The binder covers a mixed surface on a DUF2442 domain-containing protein from Actinomycetes: a loop carrying a proline and a tyrosine, a strand with two phenylalanines, and an acidic helix that runs into a tryptophan-bearing loop.

Target sequence: MNRRDARFTAGPYDGKFLVAEEDASGSIAALVCDGRPGALETIADFWFADLRELEIGVTEDGWNVEWLPSGSLGTPR

The binder is a nanobody, numbered sequentially along its chain rather than by an antibody scheme.

Starting design: QVQLQESGGGLVQAGGSLRLSCKASGITLSDYITTWYRQAPGKERELVALITTGGRTSTVDSVKGRFTISRDNVQNTVYLEMNNLKPEDTAVYYCNAYDNRLNQDYWGQGTQVTVSS

Computed backbone of the complex, before any changes:
């Protein structure tokens, strides 16, 4: 399963989390989450064509994130 | 000098529509994450919608399907189109522009939206 976890370190989502997971079609649902690891609630989402576009797009969209070990944040609601 | 000027607020009946504008001078909004926040009396300021430097948008669940954020790079203006307004949308709406390279932001003075039942 292709997944990326991150924490926002600045900006409008500072202190919130990103959980991005590849769906069956190969696209990425990138969920912005509030709460804490293991008890996250989705508050917004973004779409990317694949994981490479996610990584490039996060940078090009002006976000500051710290990438975390995949799966460390649990499954958001 | 950098200025963000909100406009388009006012009094509207429930179910009505408004379009807010955030016009910038002194900066180019496509270099910024632009966010609409709102603050109702006695409540904390909350994020409503944003548009990234790359043009991706998001809205919070309470306004999803009703509010749309967009940017006109020629006019250097970000809009918040609000449809099917509800009394709980009543608040002062603020525009914020955030520069991730400098970790710096700018705020407008706000525009009042009042939705009557």
């Amino acid at each position: 399963m292709n997944r990326r976890d991150a924490r926002f370190t600045a900006g409008p989502y500072d202190g919130k989390f990103l959980v991005a997971e590849e769906d069956a079609s190969g696209s990425i649902a990138a969920l912005v989450c509030d709460g804490r690891p293991g008890a996250l609630e989705t508050i917004a989402d973004f779409w990317f064509a694949d994981l490479r576009e996610l990584e490039i797009g996060v940078t090009e969209d002006g976000w500051n994130v710290e990438w975390l070990p995949s799966g460390s944040l649990g499954t958001p609601r | 000098q950098v200025q963000l000027q909100e406009s388009g607020g006012g009094l509207v009946q429930a179910g009505g529509s408004l379009r807010l504008s955030c016009k910038a001078s002194g900066i180019t909004l496509s270099d910024y994450i632009t966010t609409w926040y709102r603050q109702a009396p006695g409540k904390e300021r909350e994020l409503v919608a944003l548009i990234t430097t790359g043009g991706r948008t998001s809205t919070v669940d309470s306004v999803k399907g009703r509010f749309t954020i967009s940017r006109d790079n020629v006019q250097n203006t970000v809009y918040l189109e609000m449809n099917n307004l509800k009394p709980e949308d009543t608040a002062v709406y603020y525009c914020n522009a955030y520069d991730n390279r400098l970790n710096q932001d700018y705020w407008g003075q706000g525009t009042q939206v009042t939705v009557s039942s």

All structures here are computed, so every effect on binding is a prediction, not a measurement. Each trial mutates the best design so far, called the parent.

## Trial 1: S58A

The binder's Ser58, in CDR2, hydrogen-bonds to the target's Tyr13 and rests against Phe46. Against the target, the S58A form is predicted to perform far worse than the parent. No reliable binding arrangement emerges. Alanine may give up serine's polar contact without offering anything in return, such as a stiffer backbone.

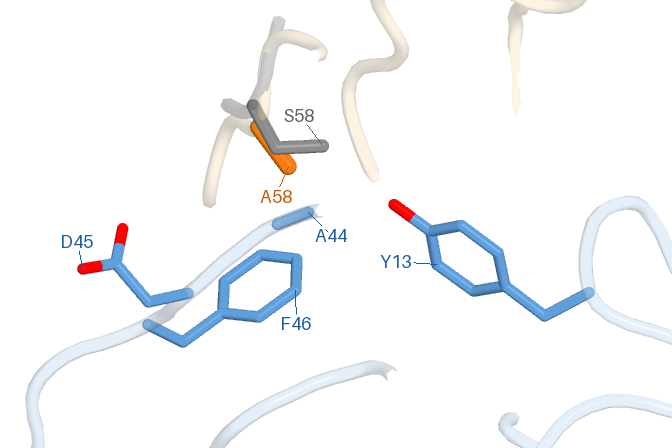
S58A near the target's Tyr13 and Phe46, with the old side chain gray, the new one orange and target residues blue. Each close-up shows one of several predicted models, with close polar atoms joined by dashes; the text follows the consensus of the predictions, so the two can differ.

## Trial 2: T52I

Thr52 in the binder's CDR2 touches the target's Phe46, Trp63 and Asp61, hydrogen-bonding to the aspartate. T52I sharply weakens predicted binding, and the complex becomes uncertain. Isoleucine keeps threonine's branching but is larger and has no hydroxyl, probably leaving that carboxylate short of a partner.

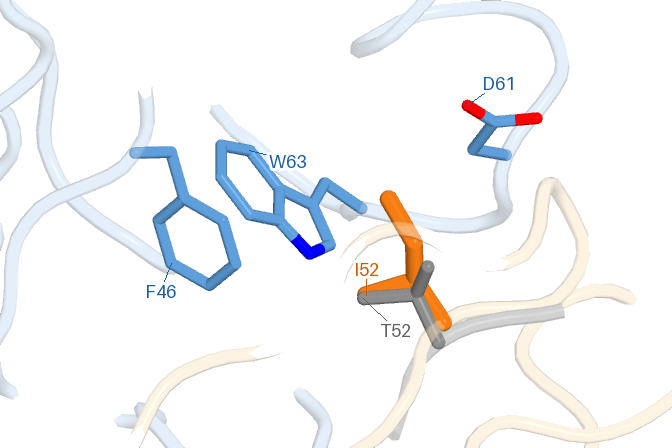
T52I with the target's Phe46, Asp61 and Trp63.

## Trial 3: L50G

The binder's Leu50, also in CDR2, nestles against the target's Pro12, Tyr13 and Trp63. Next to the parent, the L50G variant is expected to bind worse. Its placement is unclear, but removing the side chain would plausibly leave a hollow among these rings.

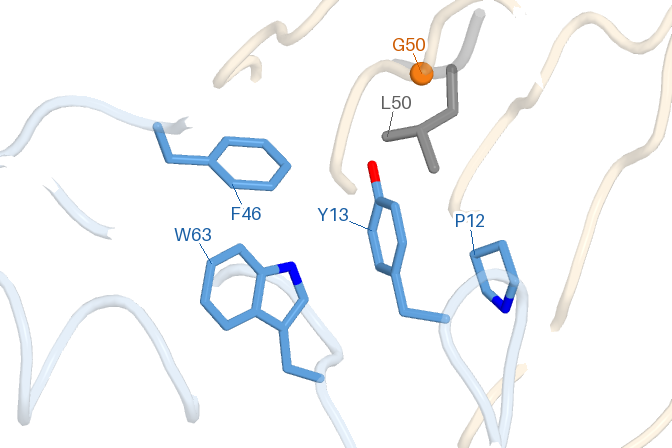
L50G with the target's Pro12, Tyr13 and Trp63.

## Trial 4: T52N

Asparagine replaces the binder's Thr52, which meets the target's Phe46, Asp61 and Trp63. With T52N in place, the binder is predicted to hold the target more loosely. Asn52 still hydrogen-bonds to the target's Asp61 and reaches Glu60, but leaves both aromatic rings. The binder's Ile33 and Leu50 also lose the target's Trp63. A hydrogen bond alone seems insufficient here.

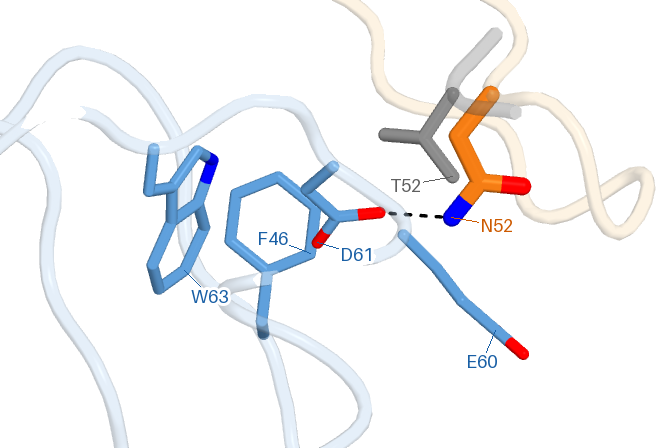
T52N with the target's Phe46, Glu60, Asp61 and Trp63.

## Trial 5: I33L

In CDR1, the binder's Ile33 lies against the target's Pro12, Gly62 and Trp63. The I33L form performs worse than the parent in the prediction and has no dependable position on the target. Leucine is the same size but branches farther from the backbone, so shape probably matters.

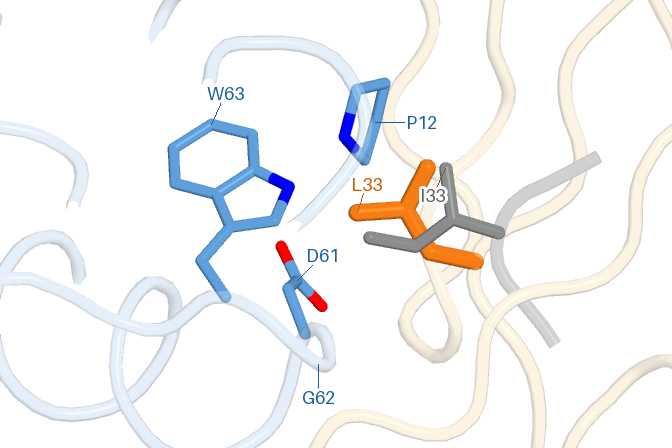
I33L with the target's Pro12, Gly62 and Trp63.

## Trial 6: L50M

Methionine takes over from the binder's Leu50, which touches the target's Pro12, Tyr13 and Trp63. L50M weakens computed binding. Met50 keeps the proline and tyrosine but misses the tryptophan. A flexible, unbranched chain may fill this space less snugly than leucine.

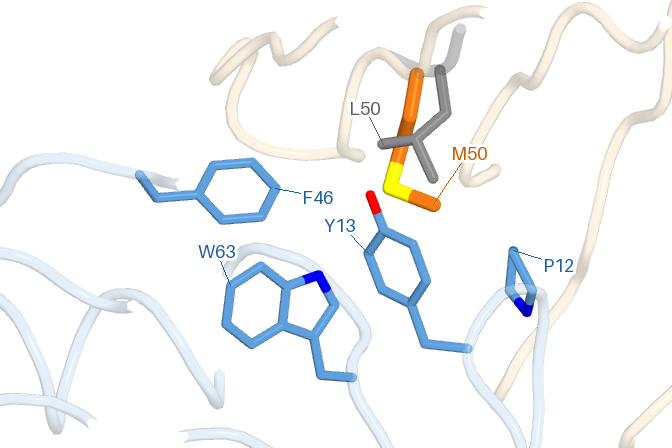
L50M with the target's Pro12, Tyr13 and Trp63.

## Trial 7: Y98W

The binder's Tyr98, in CDR3, lies along the target's Ala10, Gly11 and Pro12. Compared with the parent, the Y98W variant is predicted to bind better, and it becomes the new parent. Trp98 touches the same residues. Its broader ring probably covers more of this loop, where small side chains leave the backbone accessible.

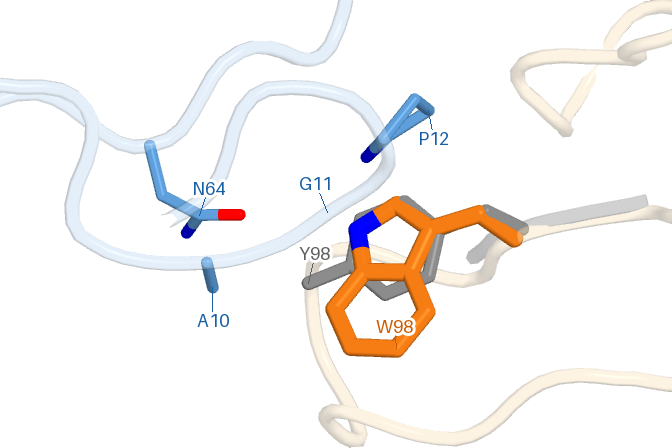
Y98W with the target's Ala10, Gly11 and Pro12.

## Trial 8: R56D

Arg56 in the binder's CDR2 leans on the target's Phe46 and Phe48, hydrogen-bonds to the Trp47 backbone, and forms salt bridges with Glu53 and Asp61. Once it carries R56D, the binder is expected to bind far more loosely. No convincing complex forms. Aspartate lacks arginine's reach and would likely be repelled by the acidic helix.

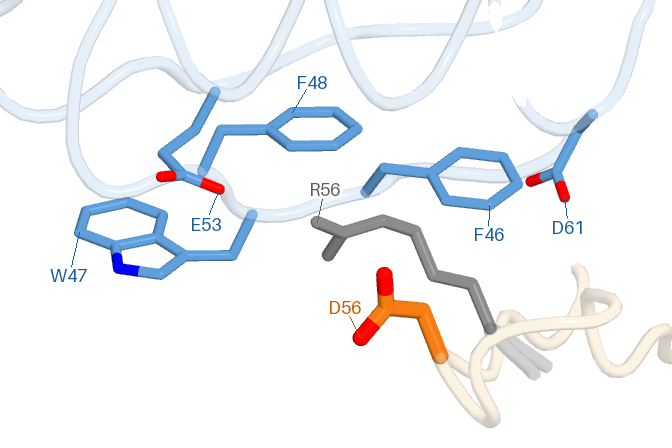
R56D with the target's Phe46, Phe48, Glu53 and Asp61.

## Trial 9: N100Q

The binder's Asn100, in CDR3, touches the target's Gly62 and hydrogen-bonds to its backbone, while its own backbone bonds to the target's Asn64. The N100Q form is predicted to fare worse than the parent. Gln100 still touches Gly62, but the hydrogen bonds disappear. The extra methylene probably pushes the amide out of register.

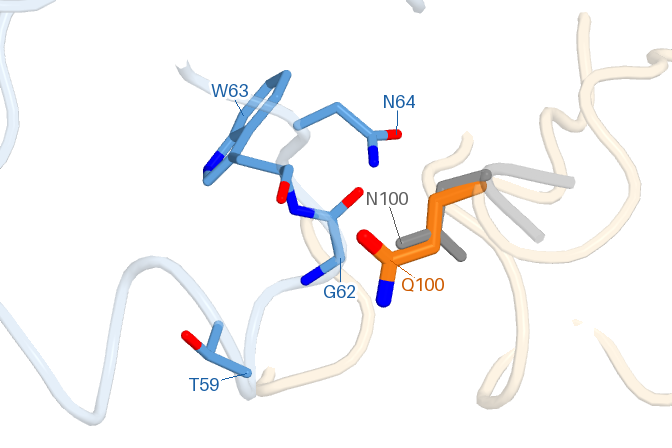
N100Q with the target's Gly62 and Asn64.

## Trial 10: W98S

Serine replaces the binder's Trp98, which covers the target's Ala10, Gly11 and Pro12. W98S greatly weakens predicted binding and leaves the docking unresolved. The order of tryptophan, then tyrosine, then serine suggests that this loop rewards a broad, flat partner.

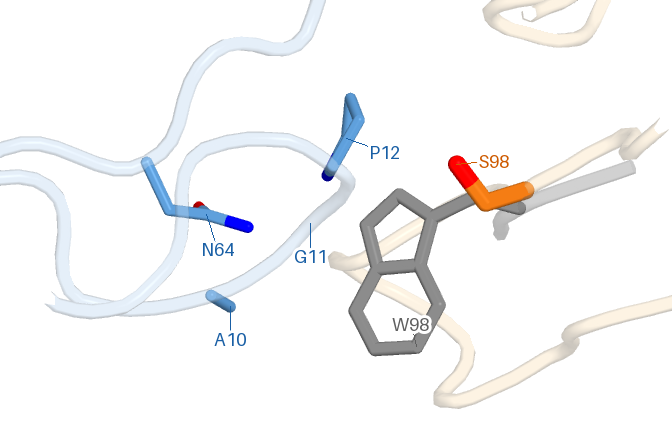
W98S with the target's Ala10, Gly11 and Pro12.

## Trial 11: S58R

In the current parent, the binder's Ser58 contacts only the target's Phe46. Beside that parent, the S58R variant is computed to bind far worse. The model cannot place it with confidence. Arginine may simply be too bulky for a spot so close to the target's strand.

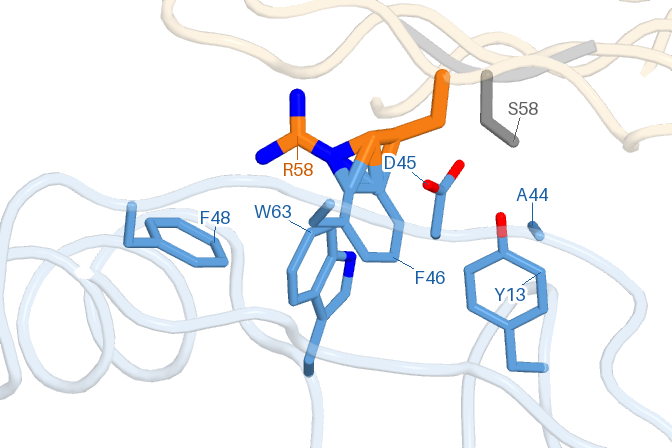
S58R with the target's Tyr13, Asp45, Phe46 and Phe48.

## Trial 12: S58G

This mutation removes the side chain of the binder's Ser58, and with it the surface facing the target's Phe46. With S58G, the predicted hold on the target is much looser, and no trustworthy arrangement appears. Glycine may both sacrifice that contact and make CDR2 too flexible.

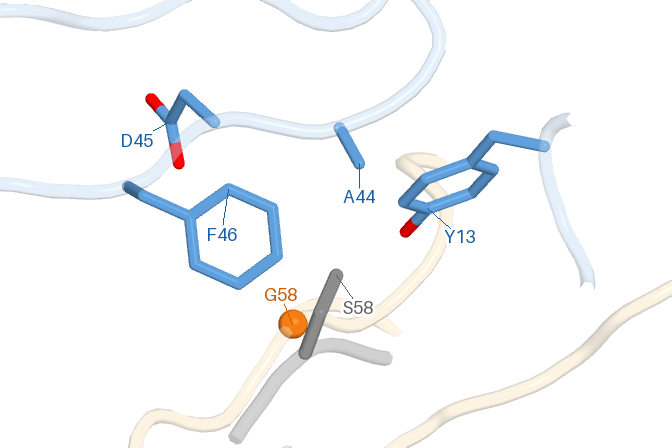
S58G with the target's Tyr13 and Phe46.

## Trial 13: S58P

Proline now replaces the binder's Ser58 beside the target's Phe46. The S58P form is predicted to outperform the parent and is carried forward.

Pro58 keeps the Phe46 contact. The binder's Thr59 gains a backbone-to-backbone hydrogen bond with the target's Asp45, while its Thr52 gains contact with Phe46 and its Thr53 a hydrogen bond to the target's Asp61. Meanwhile, the binder's Ile33 loses the target's Gly62 and Trp63, and Leu50 loses Trp63 too. Proline probably holds the backbone in a shape suited to the target's strand, which would make serine's hydroxyl dispensable.

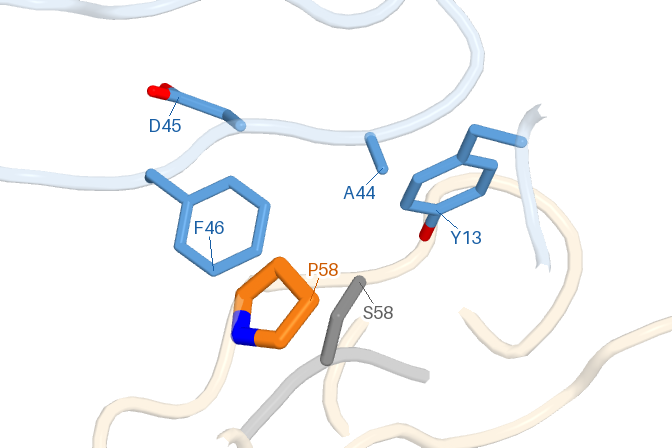
S58P with the target's Ala44, Asp45 and Phe46.

## Trial 14: T52S

The binder's Thr52 now touches the target's Phe46 and hydrogen-bonds to its Asp61. T52S strongly weakens modelled binding. Ser52 only grazes that aspartate, and the binder's Gly54 loses its backbone bond to it, although Ile33 and Thr53 pick up contacts on the helix. Threonine's methyl group likely supplies packing while aiming the hydroxyl, a combination none of the replacements offers.

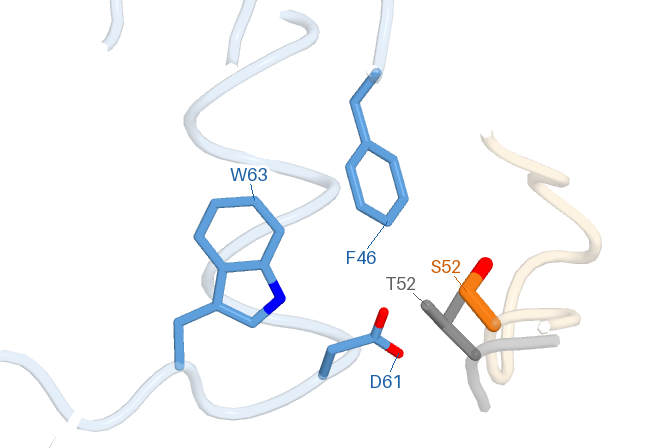
T52S with the target's Phe46, Asp61 and Trp63.

## Trial 15: T57Y

Thr57 in the binder's CDR2 just brushes the target's Phe46. The T57Y variant is expected to bind about as well as the parent, which stays in place. Tyr57 is equally peripheral, though the binder's Pro58 gains contact with the target's Ala44. The new ring probably points away from the interface.

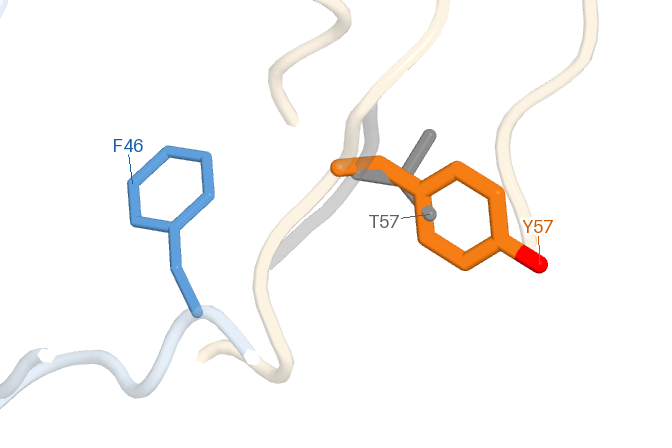
T57Y with the target's Phe46.

## Trial 16: T35S

The binder's Thr35, in CDR1, makes only glancing contact with the target's Pro12. With T35S, the binder is predicted to bind more tightly, and the mutation is kept.

Ser35 still hardly reaches Pro12, but the binder's Ile33 regains the target's Gly62 and Trp63, and Leu50 regains Trp63. The binder's Thr53 and Asn100 each give up a hydrogen bond to the target's Asp61. The benefit looks indirect: dropping a methyl may let the hydrophobic neighbours settle.

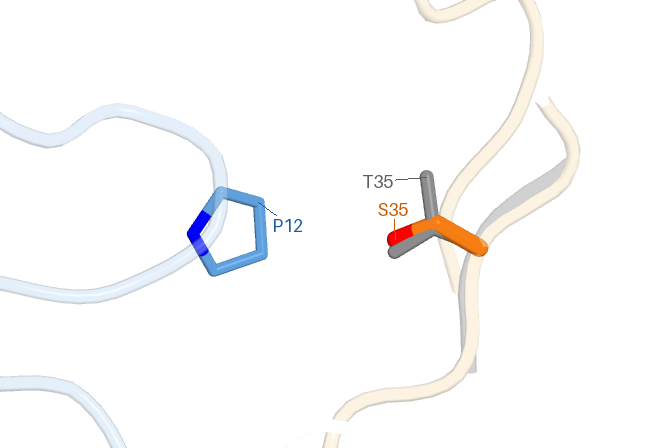
T35S with the target's Pro12.

## Trial 17: R56M

The binder's Arg56 still lies against the target's Phe46 and Phe48 and pairs with Glu53 and Asp61. The R56M form is predicted to perform far worse than the parent, with no well-defined complex. Methionine is long but neutral, so together with R56D this suggests that both reach and positive charge matter.

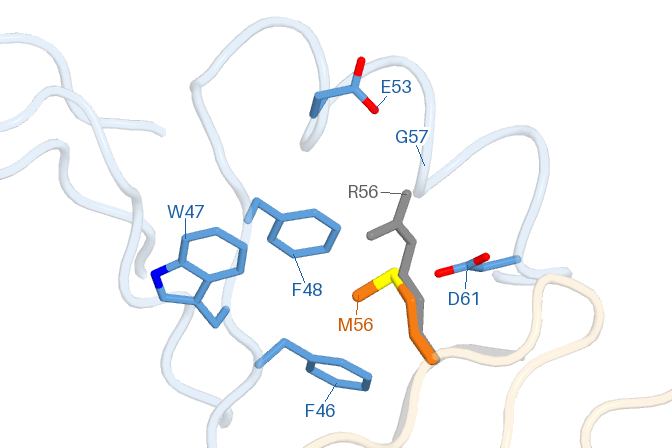
R56M laid onto the parent's pose, with the target's Phe46, Phe48, Glu53 and Asp61.

## The final design

The best design combines Y98W, S58P and T35S. It has a confidently modelled interface and is predicted to bind far better than the starting nanobody.

Final sequence: QVQLQESGGGLVQAGGSLRLSCKASGITLSDYITSWYRQAPGKERELVALITTGGRTPTVDSVKGRFTISRDNVQNTVYLEMNNLKPEDTAVYYCNAWDNRLNQDYWGQGTQVTVSS

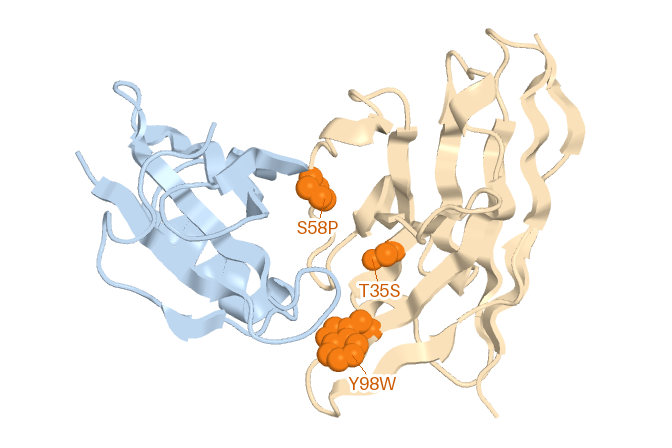
The final complex, with the target pale blue, the binder pale orange and the side chains that differ from the start as orange spheres.

## What this target wants

Along the target's Ala10 to Pro12 loop, the predictions favor a broad aromatic at binder position 98, with tryptophan the best tried. Around the target's Pro12 and Trp63, they favor the branched shapes of the binder's Ile33 and Leu50, with a small serine nearby at 35.

Facing the acidic helix and Phe46, they favor residues that combine packing with polar bonding: threonine at binder position 52 and arginine at 56. Proline at 58 suits the target's strand, and asparagine at 100 suits the loop at Gly62. Position 57 tolerates tyrosine without gaining from it.

The predictions argue against removing the positive charge at binder position 56, stripping the side chains at 50 or 98, and putting alanine, glycine or arginine at 58. Even conservative swaps at 33, 50, 52 and 100 weaken predicted binding, so this surface appears to care about exact shape as well as chemistry.